Client: A histidine on one of the target's loops sits among several antibody side chains. The target is molybdopterin-guanine dinucleotide biosynthesis protein B from Oceanobacillus, possibly just one domain of it, and the binder is an antibody Fv.

The target sequence: MQIIQIVGYKNSGKTTLATKVIETLSKQGKNVASLKHHGHGGVPTGLENTDSMKHKQSGAVVAGVEGDGVLQLVKQTWTIKEMIACYKWMNIETIVMEGFKNEPFPKVVLINRKEELNLLKEVENIQAVILPFEWRDLHLPYPTFCHSEYNVFCAWLMDHLELGFHI

The starting Fv: VH: QVQLVQSGAEVRKPGASVKVSCKASGDTSSGASISWVRQAPGQGLEWMGSITPLIDLTAYAQKFQGRVTITADESTSTAYMELSSLRSEDTAIYYCARGTRRRNGLDSWGKGTLVTVSS VL: DIQMTQSPSTLSASIGDRVTITCRASEGIYNYLAWYQQKPGKAPKLLIYKASNLQSGAPSRFSGSGSGTDFTLTISSLQPDDFATYYCQQNYRPPYTFGGGTKLEIK

The two are predicted to dock like this:
Amino acid sequence: MQIIQIVGYKNSGKTTLATKVIETLSKQGKNVASLKHHGHGGVPTGLENTDSMKHKQSGAVVAGVEGDGVLQLVKQTWTIKEMIACYKWMNIETIVMEGFKNEPFPKVVLINRKEELNLLKEVENIQAVILPFEWRDLHLPYPTFCHSEYNVFCAWLMDHLELGFHI
Amino acid sequence: QVQLVQSGAEVRKPGASVKVSCKASGDTSSGASISWVRQAPGQGLEWMGSITPLIDLTAYAQKFQGRVTITADESTSTAYMELSSLRSEDTAIYYCARGTRRRNGLDSWGKGTLVTVSS
Amino acid sequence: DIQMTQSPSTLSASIGDRVTITCRASEGIYNYLAWYQQKPGKAPKLLIYKASNLQSGAPSRFSGSGSGTDFTLTISSLQPDDFATYYCQQNYRPPYTFGGGTKLEIK
């Protein structure tokens, strides 16, 4: 199984890149999943006042709702290990993980502003960096791409997925 | 053209530390990195680590993690490599070399600093 | 770590010969491959960067080729000044490992 973390500050283009990566993997026939960290505290939006949330509030450890083969599950206190195990059970080959910057998985780091460069010192297991064109001459100890080079980046990513992003 | 001038040869006893300097002059490219590469007598080249001085970002080979410290002083255009807990196997020529994103290779090299570790 | 396997370790050749030296990476490194020449008692000198680009000031008889895992340095017509040790290096991700070197000797 491969995990690709996409990390960066708010409005760094994480979702745009994650969407492009997912599309690329899917078009090549990979079983791809996504997982996003909700950056503001609390539960993800859209869960309030559902019948399944009422079940959970009444003491259900897991609450589910199914319609037409589509399943939603709510479990309090998921761990990263549990989430990955769940995806493994579903035969997922690759997880595109948006955020979770403190997790140790192989990362692509997006940088948009000078003050964001400190992120390169704060996270571990950096596999590539994407940065603005004005910093194209910055020599980093990682494969480096400009934001305008997403096609080149995705080609690089597909070639290195098994060795660079395998867990 | 950039030139890299290294500090002179050093002799140390086992267990000591050594600090080698590398001063860059000439056409200094913003954002360039400085790598440290060593060569034991009769042996090949071994990459130790690097620094990108503009943002004070370092990388180290795992073999040297915990014993090597690479720093830079932008005001003097000088990089430093300090190797601690020296052993006889650390006897080598230590090179500094410049890398740029455009080339990715080490396009300018210092002349090397011989470090001899003997009792 | 990315292993760099360089061959041959020693090569004997005559002036005028066409010489090839190979370098294999243990995983794909795209074109993030450099070639260096080192003469006894001297620092290495960059010859080829990004697998195939000749460094400014390097003689045009040197050329590099390959991508992915398999790379070649070629000297089209060997000159006396070319007897040296040659190293490949991946500069794709740290540690930036070197090949074991190829000592090119006069036959």

How do they fit together?

Consultant: Every structure and binding effect I describe is a computational prediction, with nothing measured. Numbering is sequential along each chain; antibody residues are marked heavy-chain or light-chain, and unmarked ones belong to the target.

That histidine is His139, hydrogen-bonded by heavy-chain Gly31, Ser33, Thr52, Gly99 and Asn104. Both chains pack around nearby Pro141, and the light chain reaches a helix bearing Trp156, Asp159 and His160.

Client: What does the first round, heavy-chain Gly99Ala with light-chain Gly28Asn, do?

Consultant: Predicted binding is about the same, so the starting design remains the baseline. In CDR-H3, heavy-chain Ala99 packs against His139 where glycine made a backbone hydrogen bond. In CDR-L1, light-chain Asn28 only grazes Asp159 and His160, where glycine had no steady contact.

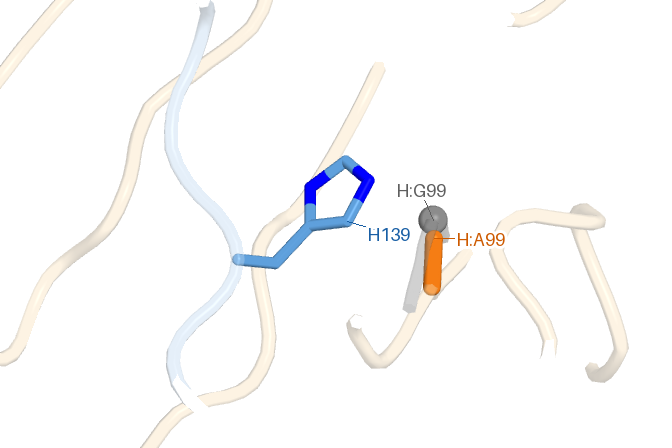
Heavy-chain Gly99Ala beside His139, with the old side chain gray, the new one orange and target residues blue. Throughout, dashed lines are the polar contacts of just the one model drawn; the description keeps to bonds found in a majority of the models.

Client: And heavy-chain Gly99Ala with light-chain Tyr96Phe?

Consultant: This pair is expected to enhance affinity and becomes the baseline. The alanine again rests on His139, while light-chain Phe96 in CDR-L3 keeps the tyrosine's packing on Pro141. A ring without a hydroxyl may suit that nonpolar neighbour. The previous round hints that the phenylalanine matters, but neither mutation is tested alone.

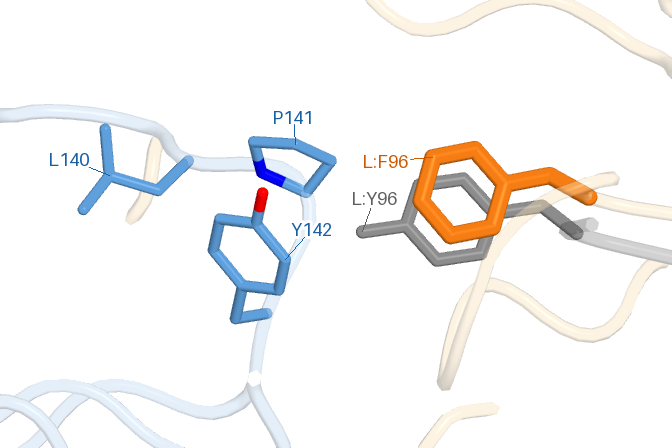
Light-chain Tyr96Phe near target Leu140, Pro141 and Tyr142.

Client: Next is heavy-chain Thr100Lys with light-chain Gly28Tyr.

Consultant: It ranks far lower. The original residues only brush His139 and Leu163, respectively, and the variant yields no reliable pose. Larger side chains might crowd the interface, but there are no new contacts to show that.

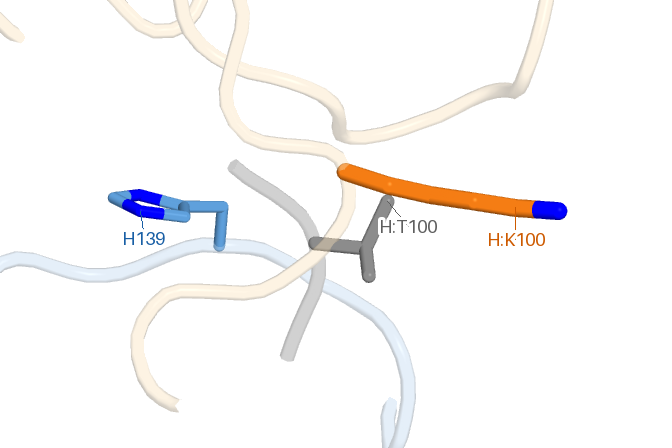
Heavy-chain Thr100Lys near target His139.

Client: What about heavy-chain Arg101His with light-chain Gly28Met?

Consultant: Predicted binding is weaker. Heavy-chain Arg101 in CDR-H3 lies along Arg136 through His139, hydrogen-bonds to the Arg136 and Thr144 backbones, and forms a salt bridge with Glu149. Histidine keeps the Arg136 bond but loses Leu138, Thr144 and Glu149. Light-chain Met28 adds packing on His160, so the likelier cost is losing arginine's reach and charge.

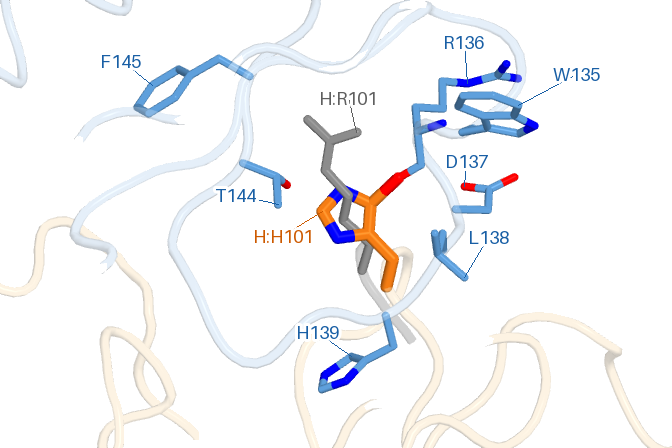
Heavy-chain Arg101His beside target Trp135 through His139, Thr144 and Phe145.

Client: How does heavy-chain Ser33Leu fare by itself?

Consultant: It is expected to be a much weaker binder. This CDR-H1 serine packs against His139 and hydrogen-bonds to it; with leucine, the complex cannot be placed with confidence. Leucine is bulkier and has no hydroxyl, and either difference could matter so close to the histidine.

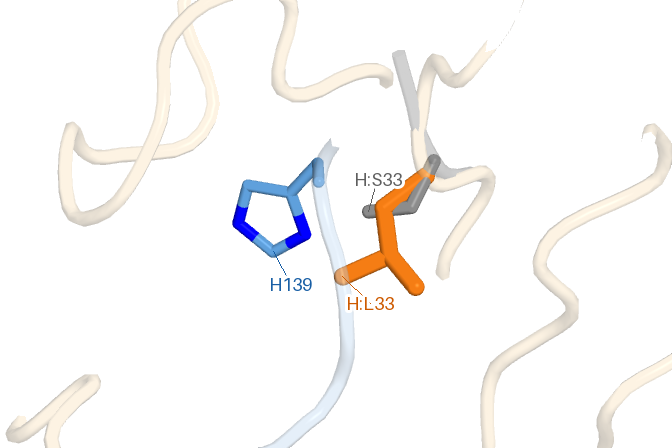
Heavy-chain Ser33Leu next to target His139.

Client: And light-chain Pro94Ala alone?

Consultant: That is predicted to boost binding, and it joins the baseline. Light-chain Ala94 in CDR-L3 still packs on Pro141 and adds a backbone-to-backbone hydrogen bond with it. Proline has no amide hydrogen to donate, so freeing that group plausibly explains the gain. Light-chain Phe96 also reaches His139, although heavy-chain Asn104 loses its bond there.

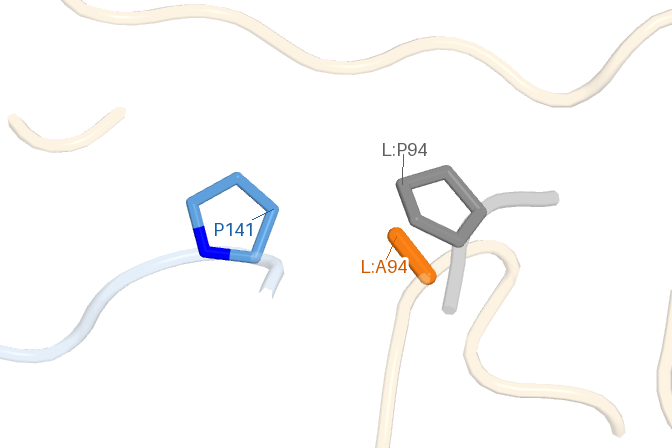
Light-chain Pro94Ala against target Pro141.

Client: What happens with heavy-chain Ile55Phe and light-chain Tyr30Asp?

Consultant: Predicted binding is much weaker. In CDR-H2, heavy-chain Phe55 keeps isoleucine's contact with Leu117 and also reaches Lys114 and Leu138. Light-chain Asp30 in CDR-L1 gives up the tyrosine's contacts with Trp156, Asp159 and His160. Heavy-chain Leu54 and Ala99 also lose their packing on Leu138 and His139, suggesting a shifted fit that could stem from either mutation.

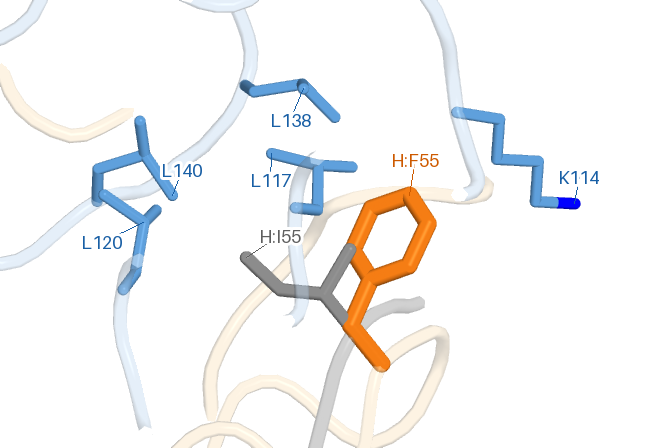
Heavy-chain Ile55Phe among target Lys114, Leu117, Leu120, Leu138 and Leu140.

Client: Suppose we take light-chain Tyr30Trp/Tyr92Asp.

Consultant: Expected affinity hardly changes, and the baseline stays. Light-chain Trp30 packs on Ala155 and Trp156 but drops the bond to Asp159. Light-chain Asp92 in CDR-L3 merely skims the surface where tyrosine hydrogen-bonded to Trp156 and His160. Either the tryptophan compensates or those bonds contribute less than they appear to.

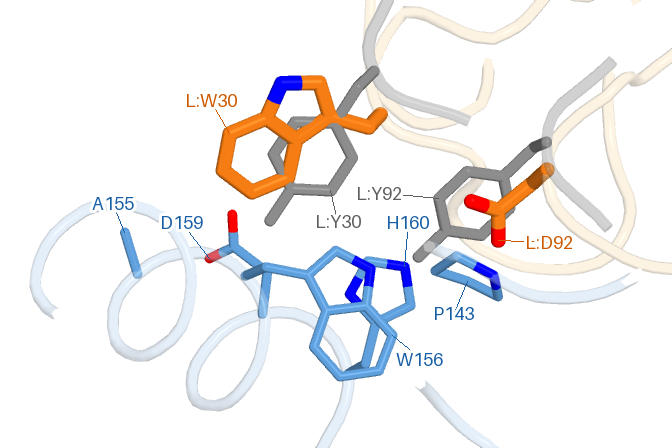
Light-chain Tyr30Trp/Tyr92Asp near target Pro143, Ala155, Trp156, Asp159 and His160.

Client: How about heavy-chain Leu57Tyr/Ala59Met?

Consultant: These CDR-H2 mutations are expected to reduce affinity sharply. Heavy-chain Tyr57 keeps leucine's packing on Pro141 and Tyr142, adds Leu120 and Lys121, and hydrogen-bonds to Tyr142. Heavy-chain Met59 extends from Pro141 to Tyr142. These added contacts don't explain the loss, though the extra bulk may fit poorly.

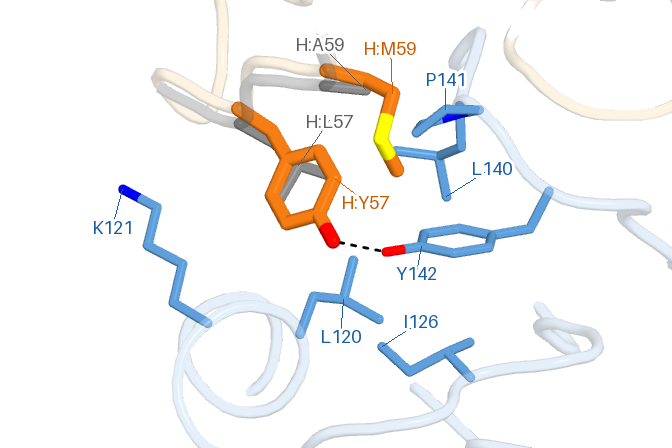
Heavy-chain Leu57Tyr/Ala59Met near target Leu120, Lys121, Ile126 and Leu140 through Tyr142.

Client: And heavy-chain Leu57Gln with light-chain Tyr92Arg?

Consultant: That variant ranks far lower. Heavy-chain Gln57 keeps Pro141 but loses Tyr142, and light-chain Arg92 keeps Pro143 but loses Trp156 and His160. Since the light-chain tyrosine was replaced earlier without a net cost, I suspect the polar glutamine on a nonpolar patch, or something particular to arginine.

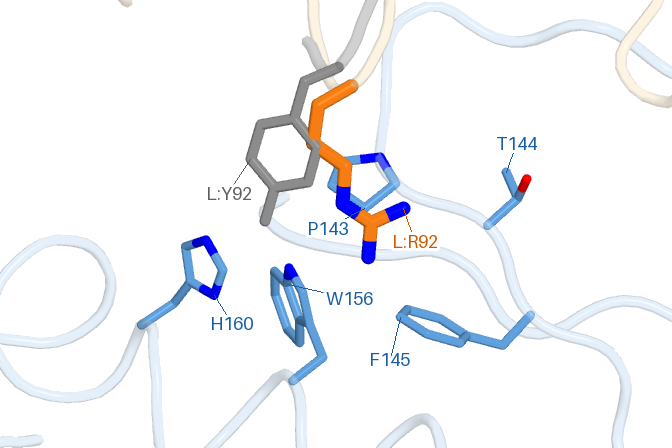
Light-chain Tyr92Arg near target Pro143, Thr144, Phe145, Trp156 and His160.

Client: What comes of heavy-chain Ser33Asp with light-chain Tyr30Asn?

Consultant: The pair is predicted to diminish binding greatly. Heavy-chain Asp33 touches His139 without the serine's hydrogen bond, and light-chain Asn30 has no lasting hold on the helix that the tyrosine covered. Burying a charge without that bond could be costly, but two sites weaken at once.

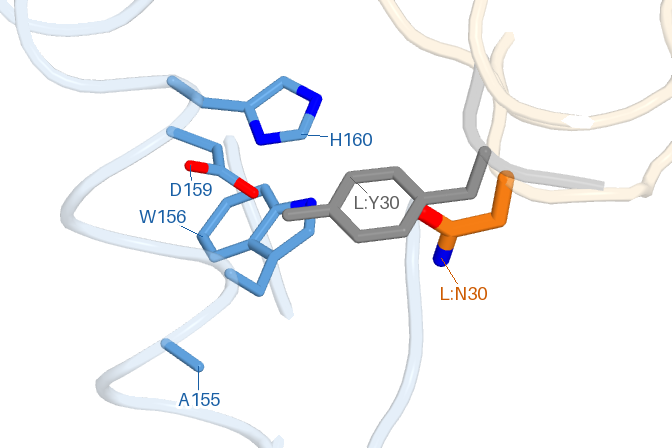
Light-chain Tyr30Asn near target Ala155, Trp156, Asp159 and His160.

Client: Then heavy-chain Ser29Thr/Ser33Phe?

Consultant: Predicted binding is weaker. Heavy-chain position 29 makes no steady contact with either residue. Heavy-chain Phe33 packs on His139 but cannot replace the serine's hydrogen bond, and heavy-chain Gly31 loses its backbone bond there too. The ring probably disturbs the fit around the histidine.

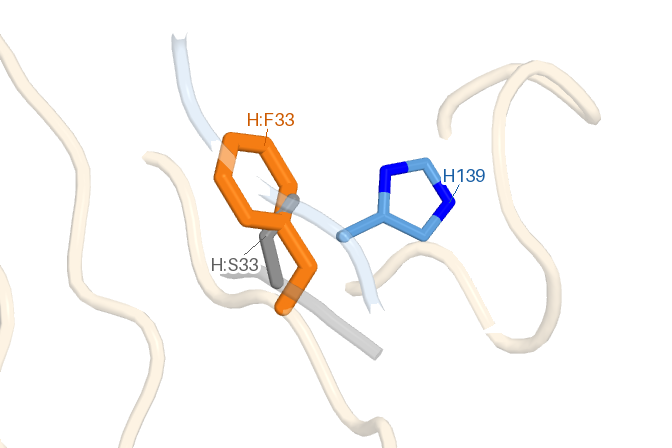
Heavy-chain Ser33Phe against target His139.

Client: What about light-chain Gly28Asn/Tyr30Asp?

Consultant: It is expected to be a stronger binder, and both mutations enter the baseline. Light-chain Asn28 packs on His160, which glycine only brushed. Light-chain Asp30 gives up the tyrosine's Trp156 packing and hydrogen-bonds to His160, despite the like charge of nearby Asp159. Heavy-chain Asp56 and light-chain Arg93 gain hydrogen bonds to Lys121 and Gln127, respectively. Both mutations appeared earlier in pairs that brought no gain, so their value seems to depend on context, perhaps on engaging His160 together.

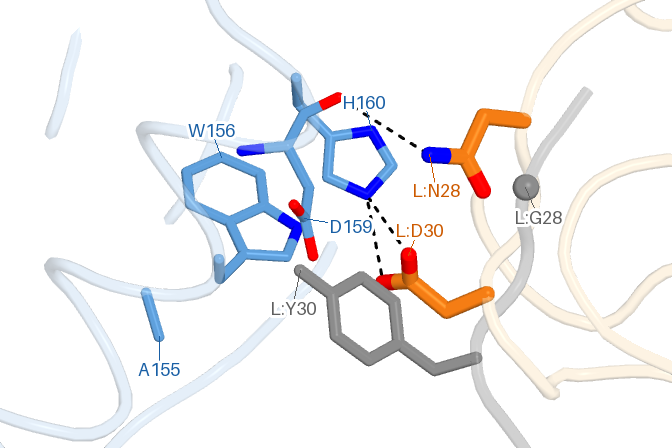
Light-chain Gly28Asn/Tyr30Asp near target Ala155, Trp156, Asp159 and His160.

Client: Does heavy-chain Asp56Glu make a difference?

Consultant: It ranks about level, so the aspartate stays. That CDR-H2 residue has a backbone hydrogen bond and a salt bridge with Lys121, whereas glutamate scarcely reaches the lysine. This suggests the pairing contributes little.

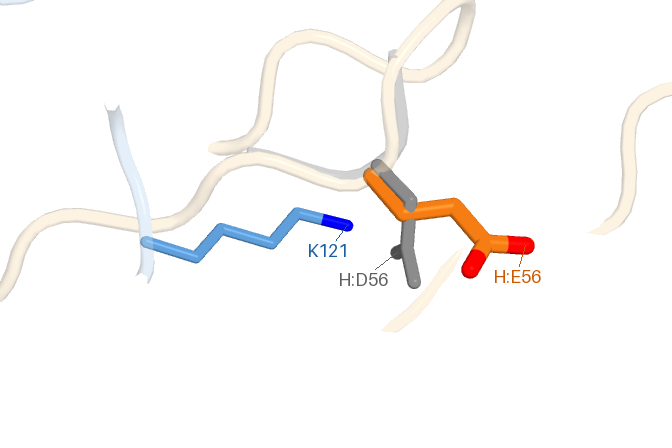
Heavy-chain Asp56Glu beside target Lys121.

Client: And heavy-chain Asn104Glu with light-chain Asn28Asp?

Consultant: Together they are expected to reduce affinity greatly. In this baseline, heavy-chain Asn104 in CDR-H3 again hydrogen-bonds to His139, while glutamate makes no steady contact. Light-chain Asp28 largely lets go of His160 and adds negative charge near Asp159 and light-chain Asp30. Repulsion is plausible, but the two effects cannot be separated.

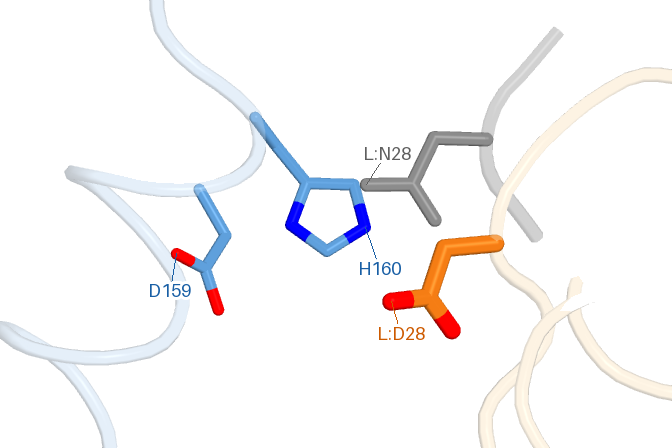
Light-chain Asn28Asp near target Asp159 and His160.

Client: How does heavy-chain Ser33Thr with light-chain Asp30Ser do?

Consultant: Predicted binding is weaker. Heavy-chain Thr33 keeps the serine's bond to His139 and adds one to its backbone. Light-chain Ser30 loses the aspartate's bond to His160 and only grazes the helix. That loss may be responsible, though threonine's extra methyl could also be unwelcome.

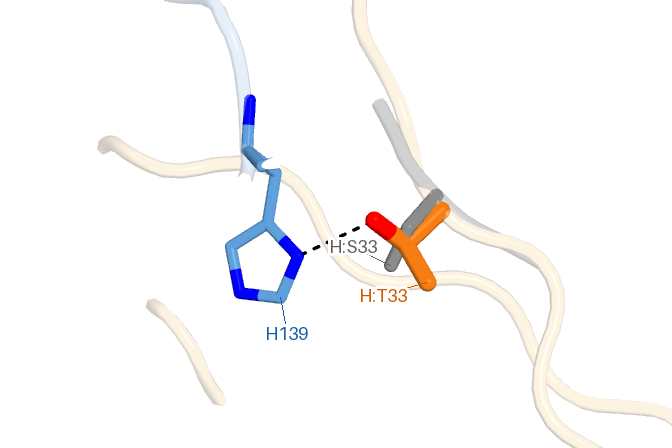
Heavy-chain Ser33Thr next to target His139.

Client: What of heavy-chain Leu57Asp with light-chain Arg93Lys?

Consultant: It ranks far lower, with no trustworthy pose. In the baseline, heavy-chain Leu57 packs on Leu120 and Pro141, while light-chain Arg93 in CDR-L3 hydrogen-bonds to Gln127 and the Ile126 backbone. Aspartate would put charge on a nonpolar patch, and lysine lacks arginine's broad spread of donors. Either could hurt.

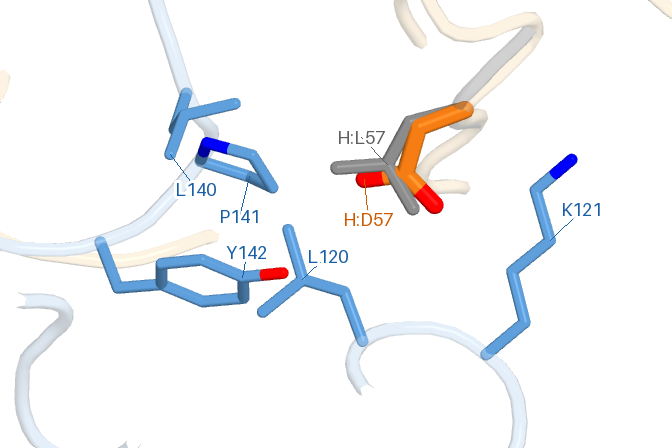
Heavy-chain Leu57Asp, laid onto the earlier design's pose, near target Leu120, Lys121 and Leu140 through Tyr142.

Client: Which design comes out best overall?

Consultant: The one carrying heavy-chain Gly99Ala and light-chain Gly28Asn/Tyr30Asp/Pro94Ala/Tyr96Phe. Its predicted binding is much stronger than the starting design's, and its interface is modelled with confidence.

Its sequence: VH: QVQLVQSGAEVRKPGASVKVSCKASGDTSSGASISWVRQAPGQGLEWMGSITPLIDLTAYAQKFQGRVTITADESTSTAYMELSSLRSEDTAIYYCARATRRRNGLDSWGKGTLVTVSS VL: DIQMTQSPSTLSASIGDRVTITCRASENIDNYLAWYQQKPGKAPKLLIYKASNLQSGAPSRFSGSGSGTDFTLTISSLQPDDFATYYCQQNYRAPFTFGGGTKLEIK

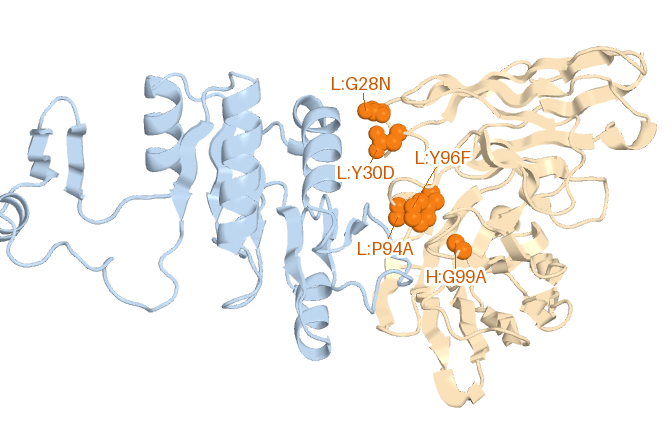
The whole final complex, with the target pale blue, the binder pale orange and side chains that differ from the start as orange spheres.

Client: So what does this target want from a binder?

Consultant: The predictions favor small or polar partners around His139: heavy-chain Ser33, Thr52, Ala99 and Asn104, plus the heavy-chain Gly31 backbone. Every variant replacing that serine ranks lower. Long, positively charged heavy-chain Arg101 suits the stretch from Asp137 to Thr144.

Around Pro141 and the neighbouring leucines, they favor nonpolar side chains: heavy-chain Ile55, Leu57 and Ala59, and light-chain Phe96. Light-chain Ala94, with its free backbone amide, is the one gain traced to a single mutation. At His160 they favor the polar pair of light-chain Asn28 and Asp30. Light-chain Arg93 supplies donors for Ile126 and Gln127, while light-chain Tyr92 and heavy-chain Asp56 appear more negotiable.

The predictions argue against bulk at heavy-chain position 33. With less certainty, because those mutations come in pairs, they also disfavor larger residues at heavy-chain 55, 57 and 59, polar ones at heavy-chain 57, and acidic ones at heavy-chain 33 and 104 or light-chain 28.